Reshaping a minibinder against an ethanolamine utilization protein

The starting design is a 70-residue minibinder whose two helices lie against the N-terminal helix of its target, an ethanolamine utilization protein from Bacilli.

Target sequence: MNVQQLQQLIQEIVTTFVQPKKRLLIVHPHTTISLKQMETLSSYCTVEEWQEGTDATNIPQMFYDAIVFLEVDQVFIIASAQGLPNSPATLFLADLLLRGEPAVLVPQQKMAEVMTAKQPNAYSSMLQKHMESLKTFGCDLQLFSQLIPSIKATRQDLSFADQQTVYITEEMIRTFQGQQLVIPATTRLTPLALDVLQEKGITIQRK

Starting binder: SSAYRRRRIARLKEAQRNFKLFAVIIKEHKKEAEASGSPEDLEANRKMEEDLEKLRKWIEREKRELEEEQ

The two are predicted to dock like this:
Amino acid sequence: MNVQQLQQLIQEIVTTFVQPKKRLLIVHPHTTISLKQMETLSSYCTVEEWQEGTDATNIPQMFYDAIVFLEVDQVFIIASAQGLPNSPATLFLADLLLRGEPAVLVPQQKMAEVMTAKQPNAYSSMLQKHMESLKTFGCDLQLFSQLIPSIKATRQDLSFADQQTVYITEEMIRTFQGQQLVIPATTRLTPLALDVLQEKGITIQRK
Amino acid sequence: SSAYRRRRIARLKEAQRNFKLFAVIIKEHKKEAEASGSPEDLEANRKMEEDLEKLRKWIEREKRELEEEQ
Repeated sequence: MNVQQLQQLIQEIVTTFVQPKKRLLIVHPHTTISLKQMETLSSYCTVEEWQEGTDATNIPQMFYDAIVFLEVDQVFIIASAQGLPNSPATLFLADLLLRGEPAVLVPQQKMAEVMTAKQPNAYSSMLQKHMESLKTFGCDLQLFSQLIPSIKATRQDLSFADQQTVYITEEMIRTFQGQQLVIPATTRLTPLALDVLQEKGITIQRK
Repeated sequence: SSAYRRRRIARLKEAQRNFKLFAVIIKEHKKEAEASGSPEDLEANRKMEEDLEKLRKWIEREKRELEEEQ
């Protein structure tokens, strides 16, 4: 590698750290409310939808700044807290938790009211205990209004930020526990990441 | 929230590792550029030093923000 190629590589990798927008992977039920939430999030960060059936082991760790489950309902909360996943989304969360990956859960209105209730009855207390179990498992339960401030990107110069090349780095591969890495077609890997992929025998699937 | 904080800390650690690696690489290439006297290599090395400084500033800002959020 000549010095000109090295200079360009260092520049591209440094830009990845100082990028103006965060990247989220969103799991949502495709309701009117969740679609509006997706639109709102898109104005602050890069938003990608989870494709149903994509295994958590096939997603590189730390490629997304957060994995967010929108409009989480009562069935989702109970099933996940009890370790009894019953849908593609609860299976995906279970896989994340088994890997020790953090997840953000945004409850739908009825469950948000349960979560914030100061004088719960016996039934809502039971639901609050399930929510506490999820927190101990590594879930972060937030209201949607709380999510926006925590994910806002620092904006300084937006004109060319969306053209920034996205890199998979060595650290992402070293913590990856799967046999196949699923990444967007436009994503590139650093030379160190490629070396570790080959060392660990991990295959790549581009989507 | 704690999920975002964990990801920010992991990203900060990765940036620090890259900073240390780039600092070593740039120092070695600076010696080679100075020995050769190539204007193109000296300018490329200067640009790499500028990018390393941008990364250093970002690291310090991220550290400060993570400490202030506690």

Target residues are always marked as such, and all others are the binder's. Phe22, Met48, Leu55 and Trp58 cover a hydrophobic stripe running from target Leu6 to target Val18, while the start of helix 1 reaches a second patch around target Asp65, Ala66 and Pro102. Every structure and binding outcome here is computed, with nothing measured.

Candidate 1. Is the I25R, D41E version a better binder than the start, our first incumbent? Ile25 in helix 1 touches target Leu6, and Asp41 in helix 2 touches target Val3.

Prediction: No, they're on par, so the incumbent stays. The pose shifts, but Arg25 still meets target Leu6, probably through its aliphatic stem. Glu41 only grazes target Val3.

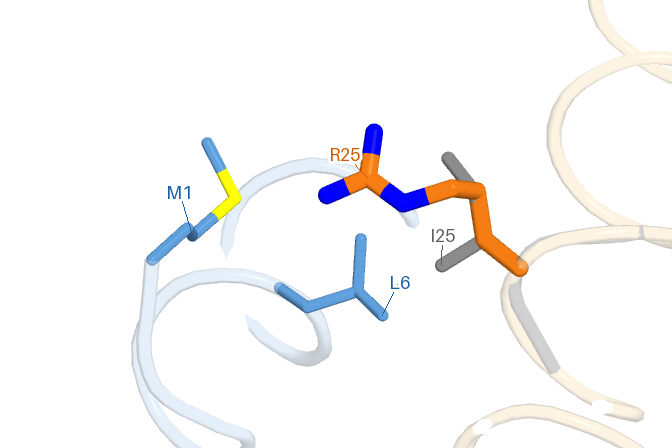
I25R near target Met1 and Leu6, with the old binder overlaid on the new pose, the old side chain gray, the new one orange and target residues blue. Only one of the repeated predictions is pictured each time, with dashes for its possible hydrogen bonds; the discussion ignores those that don't recur across predictions.

Candidate 2. Do I25L and L55W make a better binder? Ile25 rests on target Leu6, and Leu55 in helix 2 on target Val14 and Phe17.

Prediction: No, a far worse one. No reliable pose emerges. Tryptophan may be too bulky at position 55, though neither edit is tested alone.

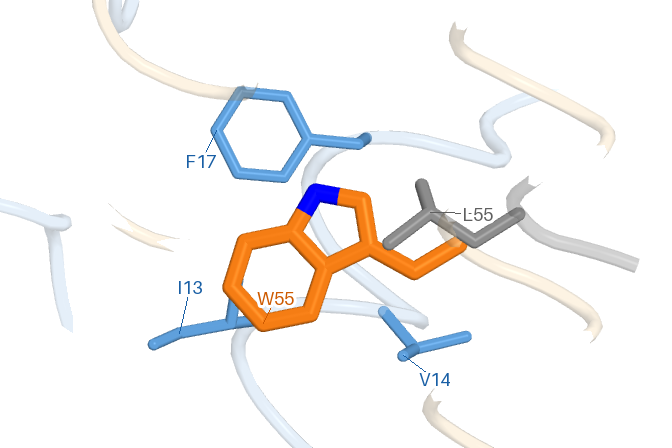
L55W with target Ile13, Val14 and Phe17.

Candidate 3. If S1D, A3E, F22Y and I26V were made, would binding suffer? Ser1 hydrogen-bonds to target Asp140, and Ala3 touches target Pro102. Phe22 covers target Ile10, Ile13 and Val14, sharing the first with Ile26.

Prediction: Yes, it would suffer. The binder shifts, Tyr22 slides toward target Leu6 and Leu9, and Val26 scarcely reaches target Ile10. Neither new acid holds a contact, perhaps because target Asp140 repels them.

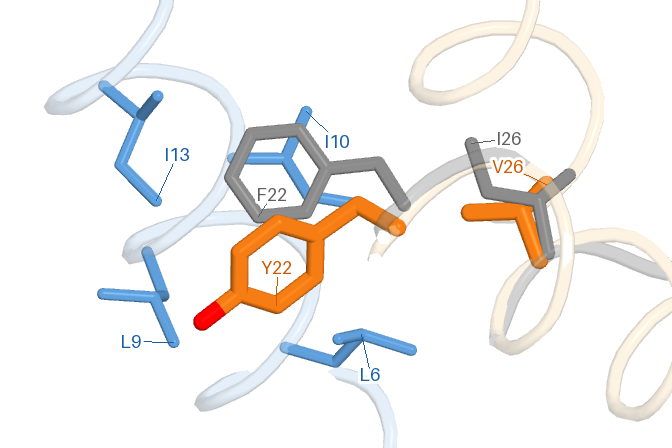
F22Y and I26V in overlaid poses, with target Leu6, Leu9, Ile10 and Ile13.

Candidate 4. Is binding gained or reduced with Y4W, A15G, N18Y and K63E? In helix 1, Tyr4 touches target Ala66, Ala15 touches target Phe17, and Asn18 grazes target Ile13 and Phe17. Lys63 has no lasting contact.

Prediction: Gained, and all four edits carry forward. Trp4 settles among target Leu24, Ala66, Val104, Leu147 and Ile151. Tyr18 lies against target Ile13 and Phe17, while Gly15 only brushes the latter. The new rings plausibly bury more hydrophobic surface, but their contributions cannot be separated.

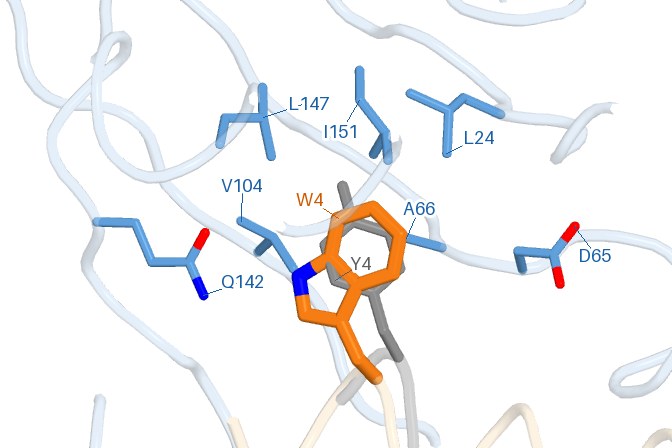
Y4W with target Leu24, Ala66, Val104, Leu147 and Ile151.

Candidate 5. Is the E14R, D51L version a better binder than the incumbent? Glu14 in helix 1 touches target Phe17 and Met62, and Asp51 in helix 2 touches target Gln11 and Val14.

Prediction: No, it's a far poorer binder. Arg14 bonds to the backbone of target Gln61, and Leu51 adds target Ile10. However, the pose shifts and Arg6 and Arg11 lose hydrogen bonds to the target backbone, which may outweigh those additions.

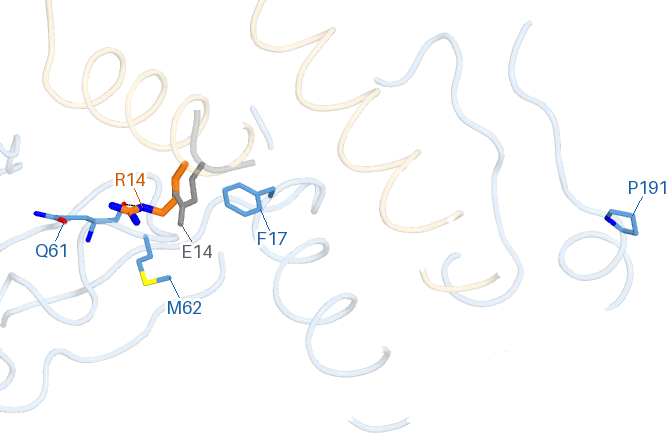
E14R with target Phe17, Gln61, Met62 and Pro191.

Candidate 6. Do R7Y, F22V, M48V and L55F make a better binder? Arg7 bonds to the target backbone and forms a salt bridge with target Glu101. The other three residues line the hydrophobic stripe.

Prediction: No, a much worse one. The binder cannot be placed with confidence. Shortening two central side chains while enlarging another may spoil the fit along the stripe.

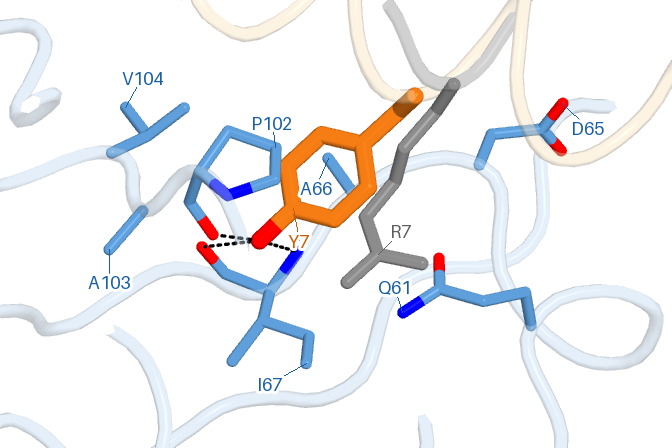
R7Y with target Gln61, Asp65, Ala66, Ile67 and Pro102.

Candidate 7. If W4Y, Y18F, K27A and A44L were made, would binding suffer? Trp4 fills the pocket around target Val104, Tyr18 touches target Ile13 and Phe17, and Ala44 touches target Val3 and Gln7. Lys27 has no regular partner.

Prediction: Yes, binding would suffer. In a shifted pose, Phe18 and Leu44 keep their partners and add others, but Tyr4 leaves the pocket for target Ser42. Losing that anchor is the likeliest cause.

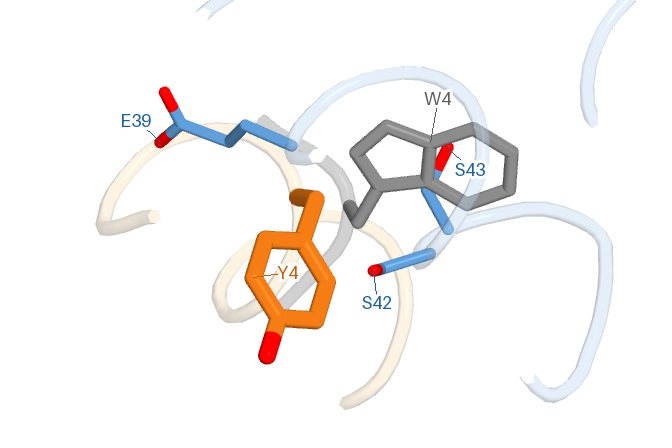
W4Y in overlaid poses, with target Glu39, Ser42 and Ser43.

Candidate 8. Is binding gained or reduced with S2N, W4L, G15L and R61L? Ser2 bonds through its backbone to target Asp140, Trp4 occupies its pocket, Gly15 brushes target Phe17, and Arg61 holds no contact.

Prediction: Greatly reduced. The binder moves, with Asn2 keeping the bond, Leu15 meeting target Phe17 and Leu61 reaching target Leu158. Leu4 retains only target Ala66, suggesting it is too small for the pocket.

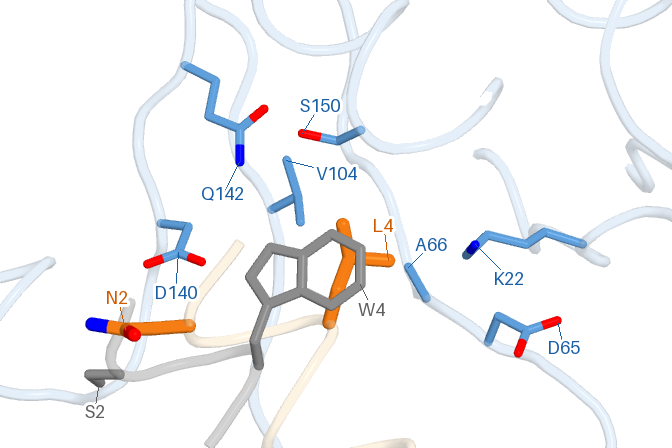
W4L and S2N with target Lys22, Ala66, Val104 and Asp140.

Candidate 9. Is the W4V, R17Y, L21K, D51R version better than the incumbent? Trp4 sits in the pocket and Asp51 on target Gln11 and Val14, while Arg17 and Leu21 lack stable contacts.

Prediction: No, it's a far poorer binder. The pose changes, Val4, Tyr17 and Lys21 hold no contacts, and Arg51 loses target Val14. The emptied pocket again seems costly.

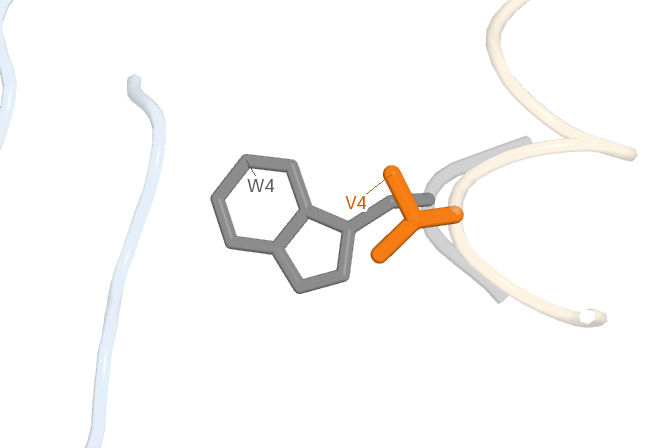
W4V in overlaid poses, with no target residue near enough to draw.

Candidate 10. Do S1T, R11I, Y18I and H29Y make a better binder? Ser1 bonds to target Asp140 and Gln142. Arg11 pairs with target Asp65 and bonds to the backbones of target Thr16 and Met62. Tyr18 covers target Ile13 and Phe17, and His29 touches target Leu6.

Prediction: No, a far worse one. In the altered pose, Thr1 holds target Asp140 and Tyr29 meets target Val3, while both isoleucines touch only target Phe17. Losing Arg11's salt bridge and hydrogen bonds probably matters.

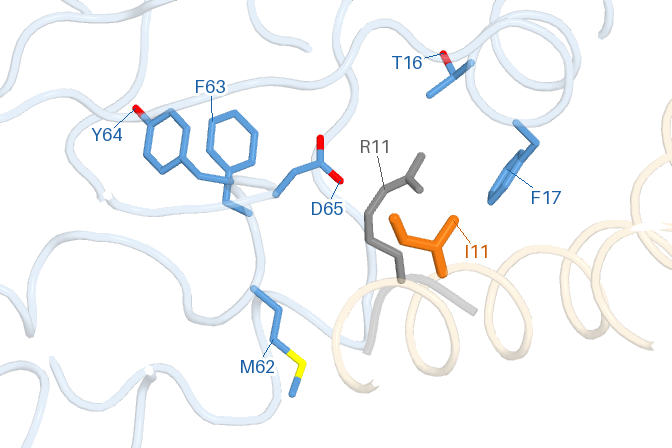
R11I with target Thr16, Phe17, Met62 and Asp65.

Candidate 11. If R6M, R11A, E14K and R17L were made, would binding suffer? Arg6 bonds to the backbone of target Gly100, Arg11 pairs with target Asp65, and Glu14 touches target Phe17 and Met62. Arg17 has no steady partner.

Prediction: Yes, severely. Met6 disengages, Ala11 only grazes target Phe17, and the displaced binder brings Lys14 to target Pro184 and Leu17 to target Val182. Arg6 and Arg11 may be what keeps helix 1 aligned.

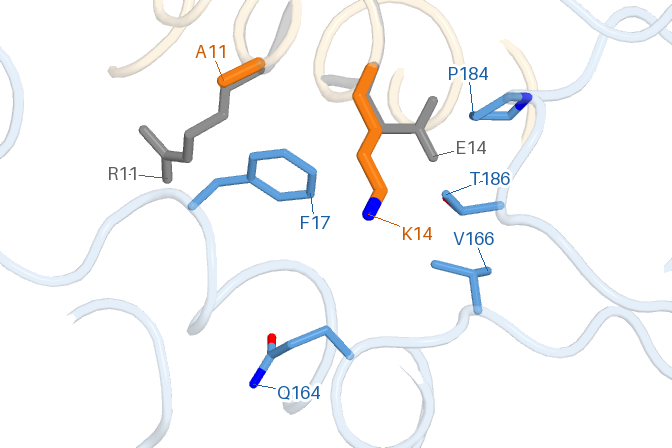
R11A and E14K in overlaid poses, with target Phe17, Gln164, Val166 and Pro184.

Candidate 12. Is binding gained or reduced with A3M, F22Q, E40G and K54E? Ala3 nestles against target Pro102 and Asp140, and Phe22 covers the stripe. Glu40 and Lys54 merely skim the target's N-terminal helix.

Prediction: Sharply reduced. Without a dependable pose the cause is uncertain, but methionine may crowd position 3, and polar glutamine seems ill suited to the stripe.

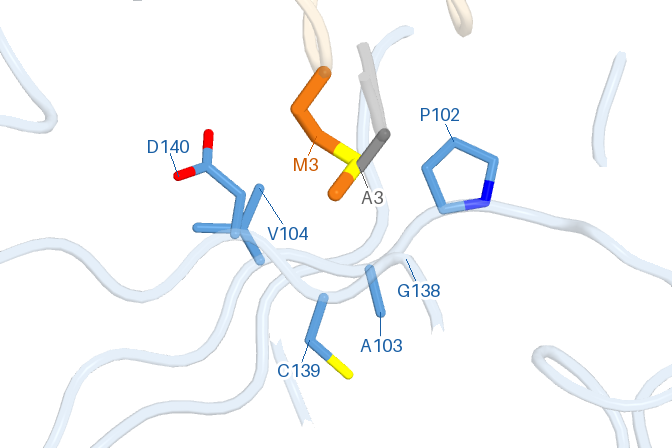
A3M with target Pro102, Val104, Gly138 and Asp140.

Candidate 13. Is the A10E, D51A version better than the incumbent? Ala10 in helix 1 touches target Met62, and Asp51 touches target Gln11 and Val14.

Prediction: No, it's a poorer binder. Ala51 keeps both partners, but Glu10 finds none, the pose shifts, and Arg7 loses its bond to target Pro102. A charge may be unwelcome beside the nonpolar target Met62, though D51A could also contribute.

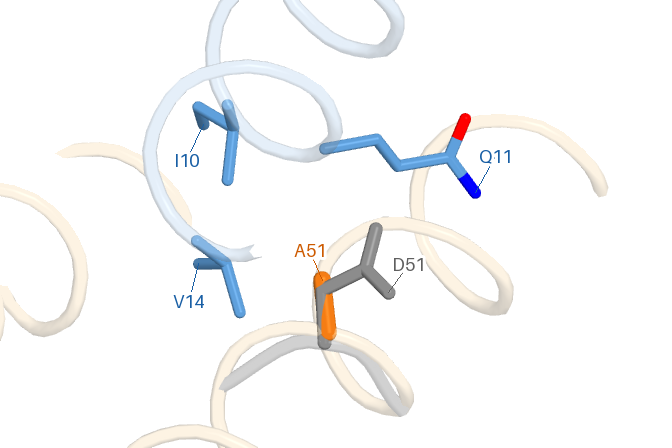
D51A in overlaid poses, with target Ile10, Gln11 and Val14.

Candidate 14. Do A10I and E67A make a better binder? Ala10 touches target Met62, while Glu67, late in helix 2, has no persistent contact.

Prediction: Yes, they do, and both join the incumbent. The binder's Ile10 leans on target Gln61, Arg11 gains a bond to the backbone of target Phe17, and Ala67 stays unengaged. A branched hydrophobic side chain may seat helix 1 more snugly, although A10I is not tested alone.

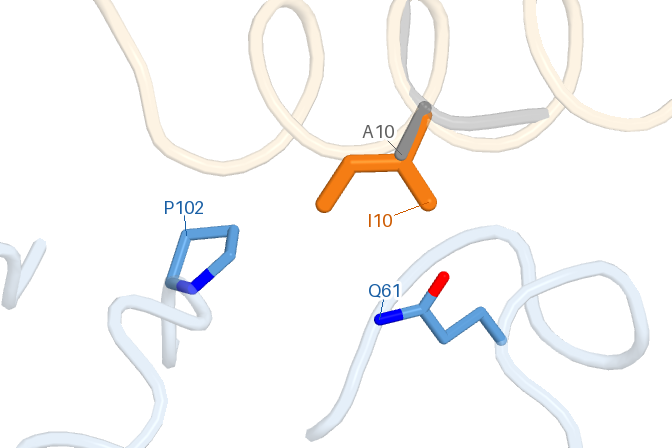
A10I in overlaid poses, with target Gln61 and Pro102.

Candidate 15. If R7M and E14G were made, would binding suffer? Arg7 lies along target residues Tyr64 to Ile67, pairs with target Glu101 and bonds to target Pro102. Glu14 touches target Phe17 and Met62.

Prediction: No, binding would actually improve, and both edits are kept. Met7 rests against target Gln61, Tyr64, Asp65 and Pro102, while Gly14 makes only glancing contact. The binder's Ile10 moves to target Met62, and Tyr18 adds target Phe63. Less bulk at position 14 may allow closer packing that offsets the lost salt bridge.

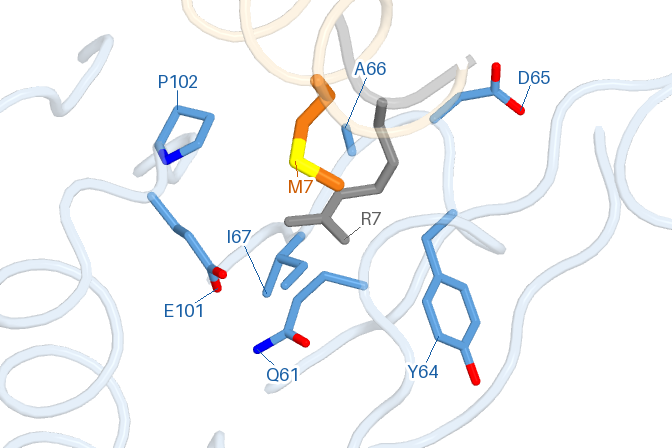
R7M with target Gln61, Tyr64, Asp65, Glu101 and Pro102.

Candidate 16. Is binding gained or reduced with Y18F and A44L? Tyr18 touches target Ile13, Phe17 and Phe63, and Ala44 touches target Val3.

Prediction: Neither; it's about unchanged, and the incumbent stays. Phe18 keeps the same partners, suggesting the ring matters more than the hydroxyl. Leu44 adds target Gln4 and Gln7 without evident benefit.

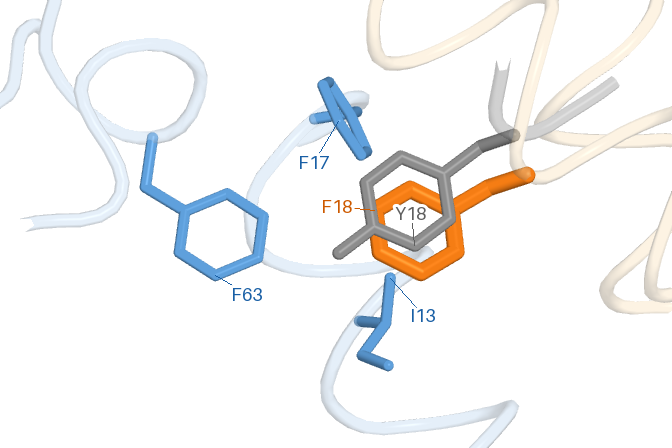
Y18F with target Ile13, Phe17 and Phe63.

Candidate 17. Is the I10L, G14A, D41L, D51S version better than the incumbent? The binder's Ile10 touches target Met62 and Pro102, and Asp51 touches target Gln11 and Val14. Gly14 skims target Phe17 and Met62, as Asp41 does target Val3.

Prediction: No, it's a poorer binder. Ala14 and Leu41 press closer to target Phe17 and Val3, respectively, but Leu10 turns to target Glu101 and Ser51 loses target Gln11. Met7 and Arg11 both leave target Tyr64, hinting at a looser seat for helix 1.

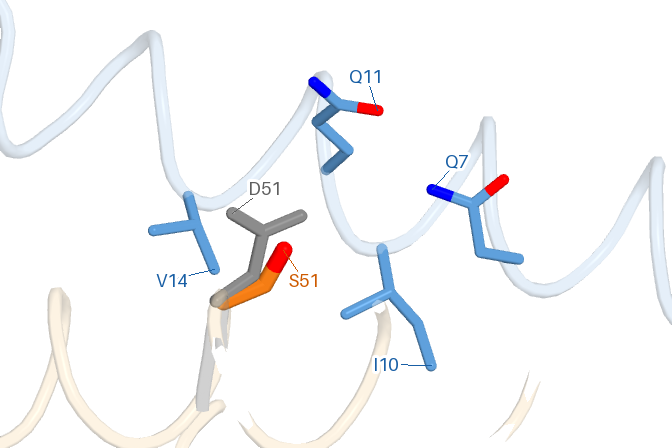
D51S with target Gln7, Ile10, Gln11 and Val14.

The best design overall is candidate 15, carrying Y4W, R7M, A10I, E14G, A15G, N18Y, K63E and E67A. It is predicted to bind far better than the start, with a confidently modelled interface.

Final binder: SSAWRRMRIIRLKGGQRYFKLFAVIIKEHKKEAEASGSPEDLEANRKMEEDLEKLRKWIEREERELAEEQ

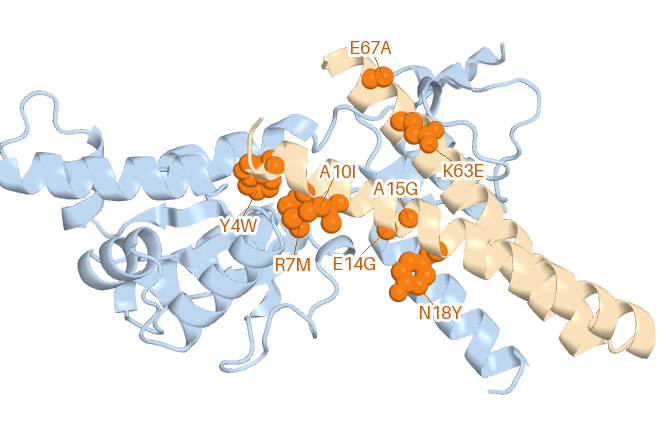
The final complex, with the target pale blue, the binder pale orange and side chains that differ from the start as orange spheres.

Because edits always come in groups, each position's preference is an inference. The predictions favor tryptophan at position 4, filling the pocket around target Leu24, Val104 and Leu147, with Arg6 bonding to the target backbone and Arg11 pairing with target Asp65. Nearby they favor methionine at 7, isoleucine at 10, minimal side chains at 3, 14 and 15, and an aromatic ring at 18. Along the target's N-terminal helix, they favor keeping the hydrophobic Phe22, Met48, Leu55 and Trp58, with Asp51 beside them.

The changes to avoid are those that recur with poorer predicted binding: shrinking Trp4, removing Arg11, replacing Phe22 or Asp51, placing a positive charge at 14, and putting an aromatic ring at 55.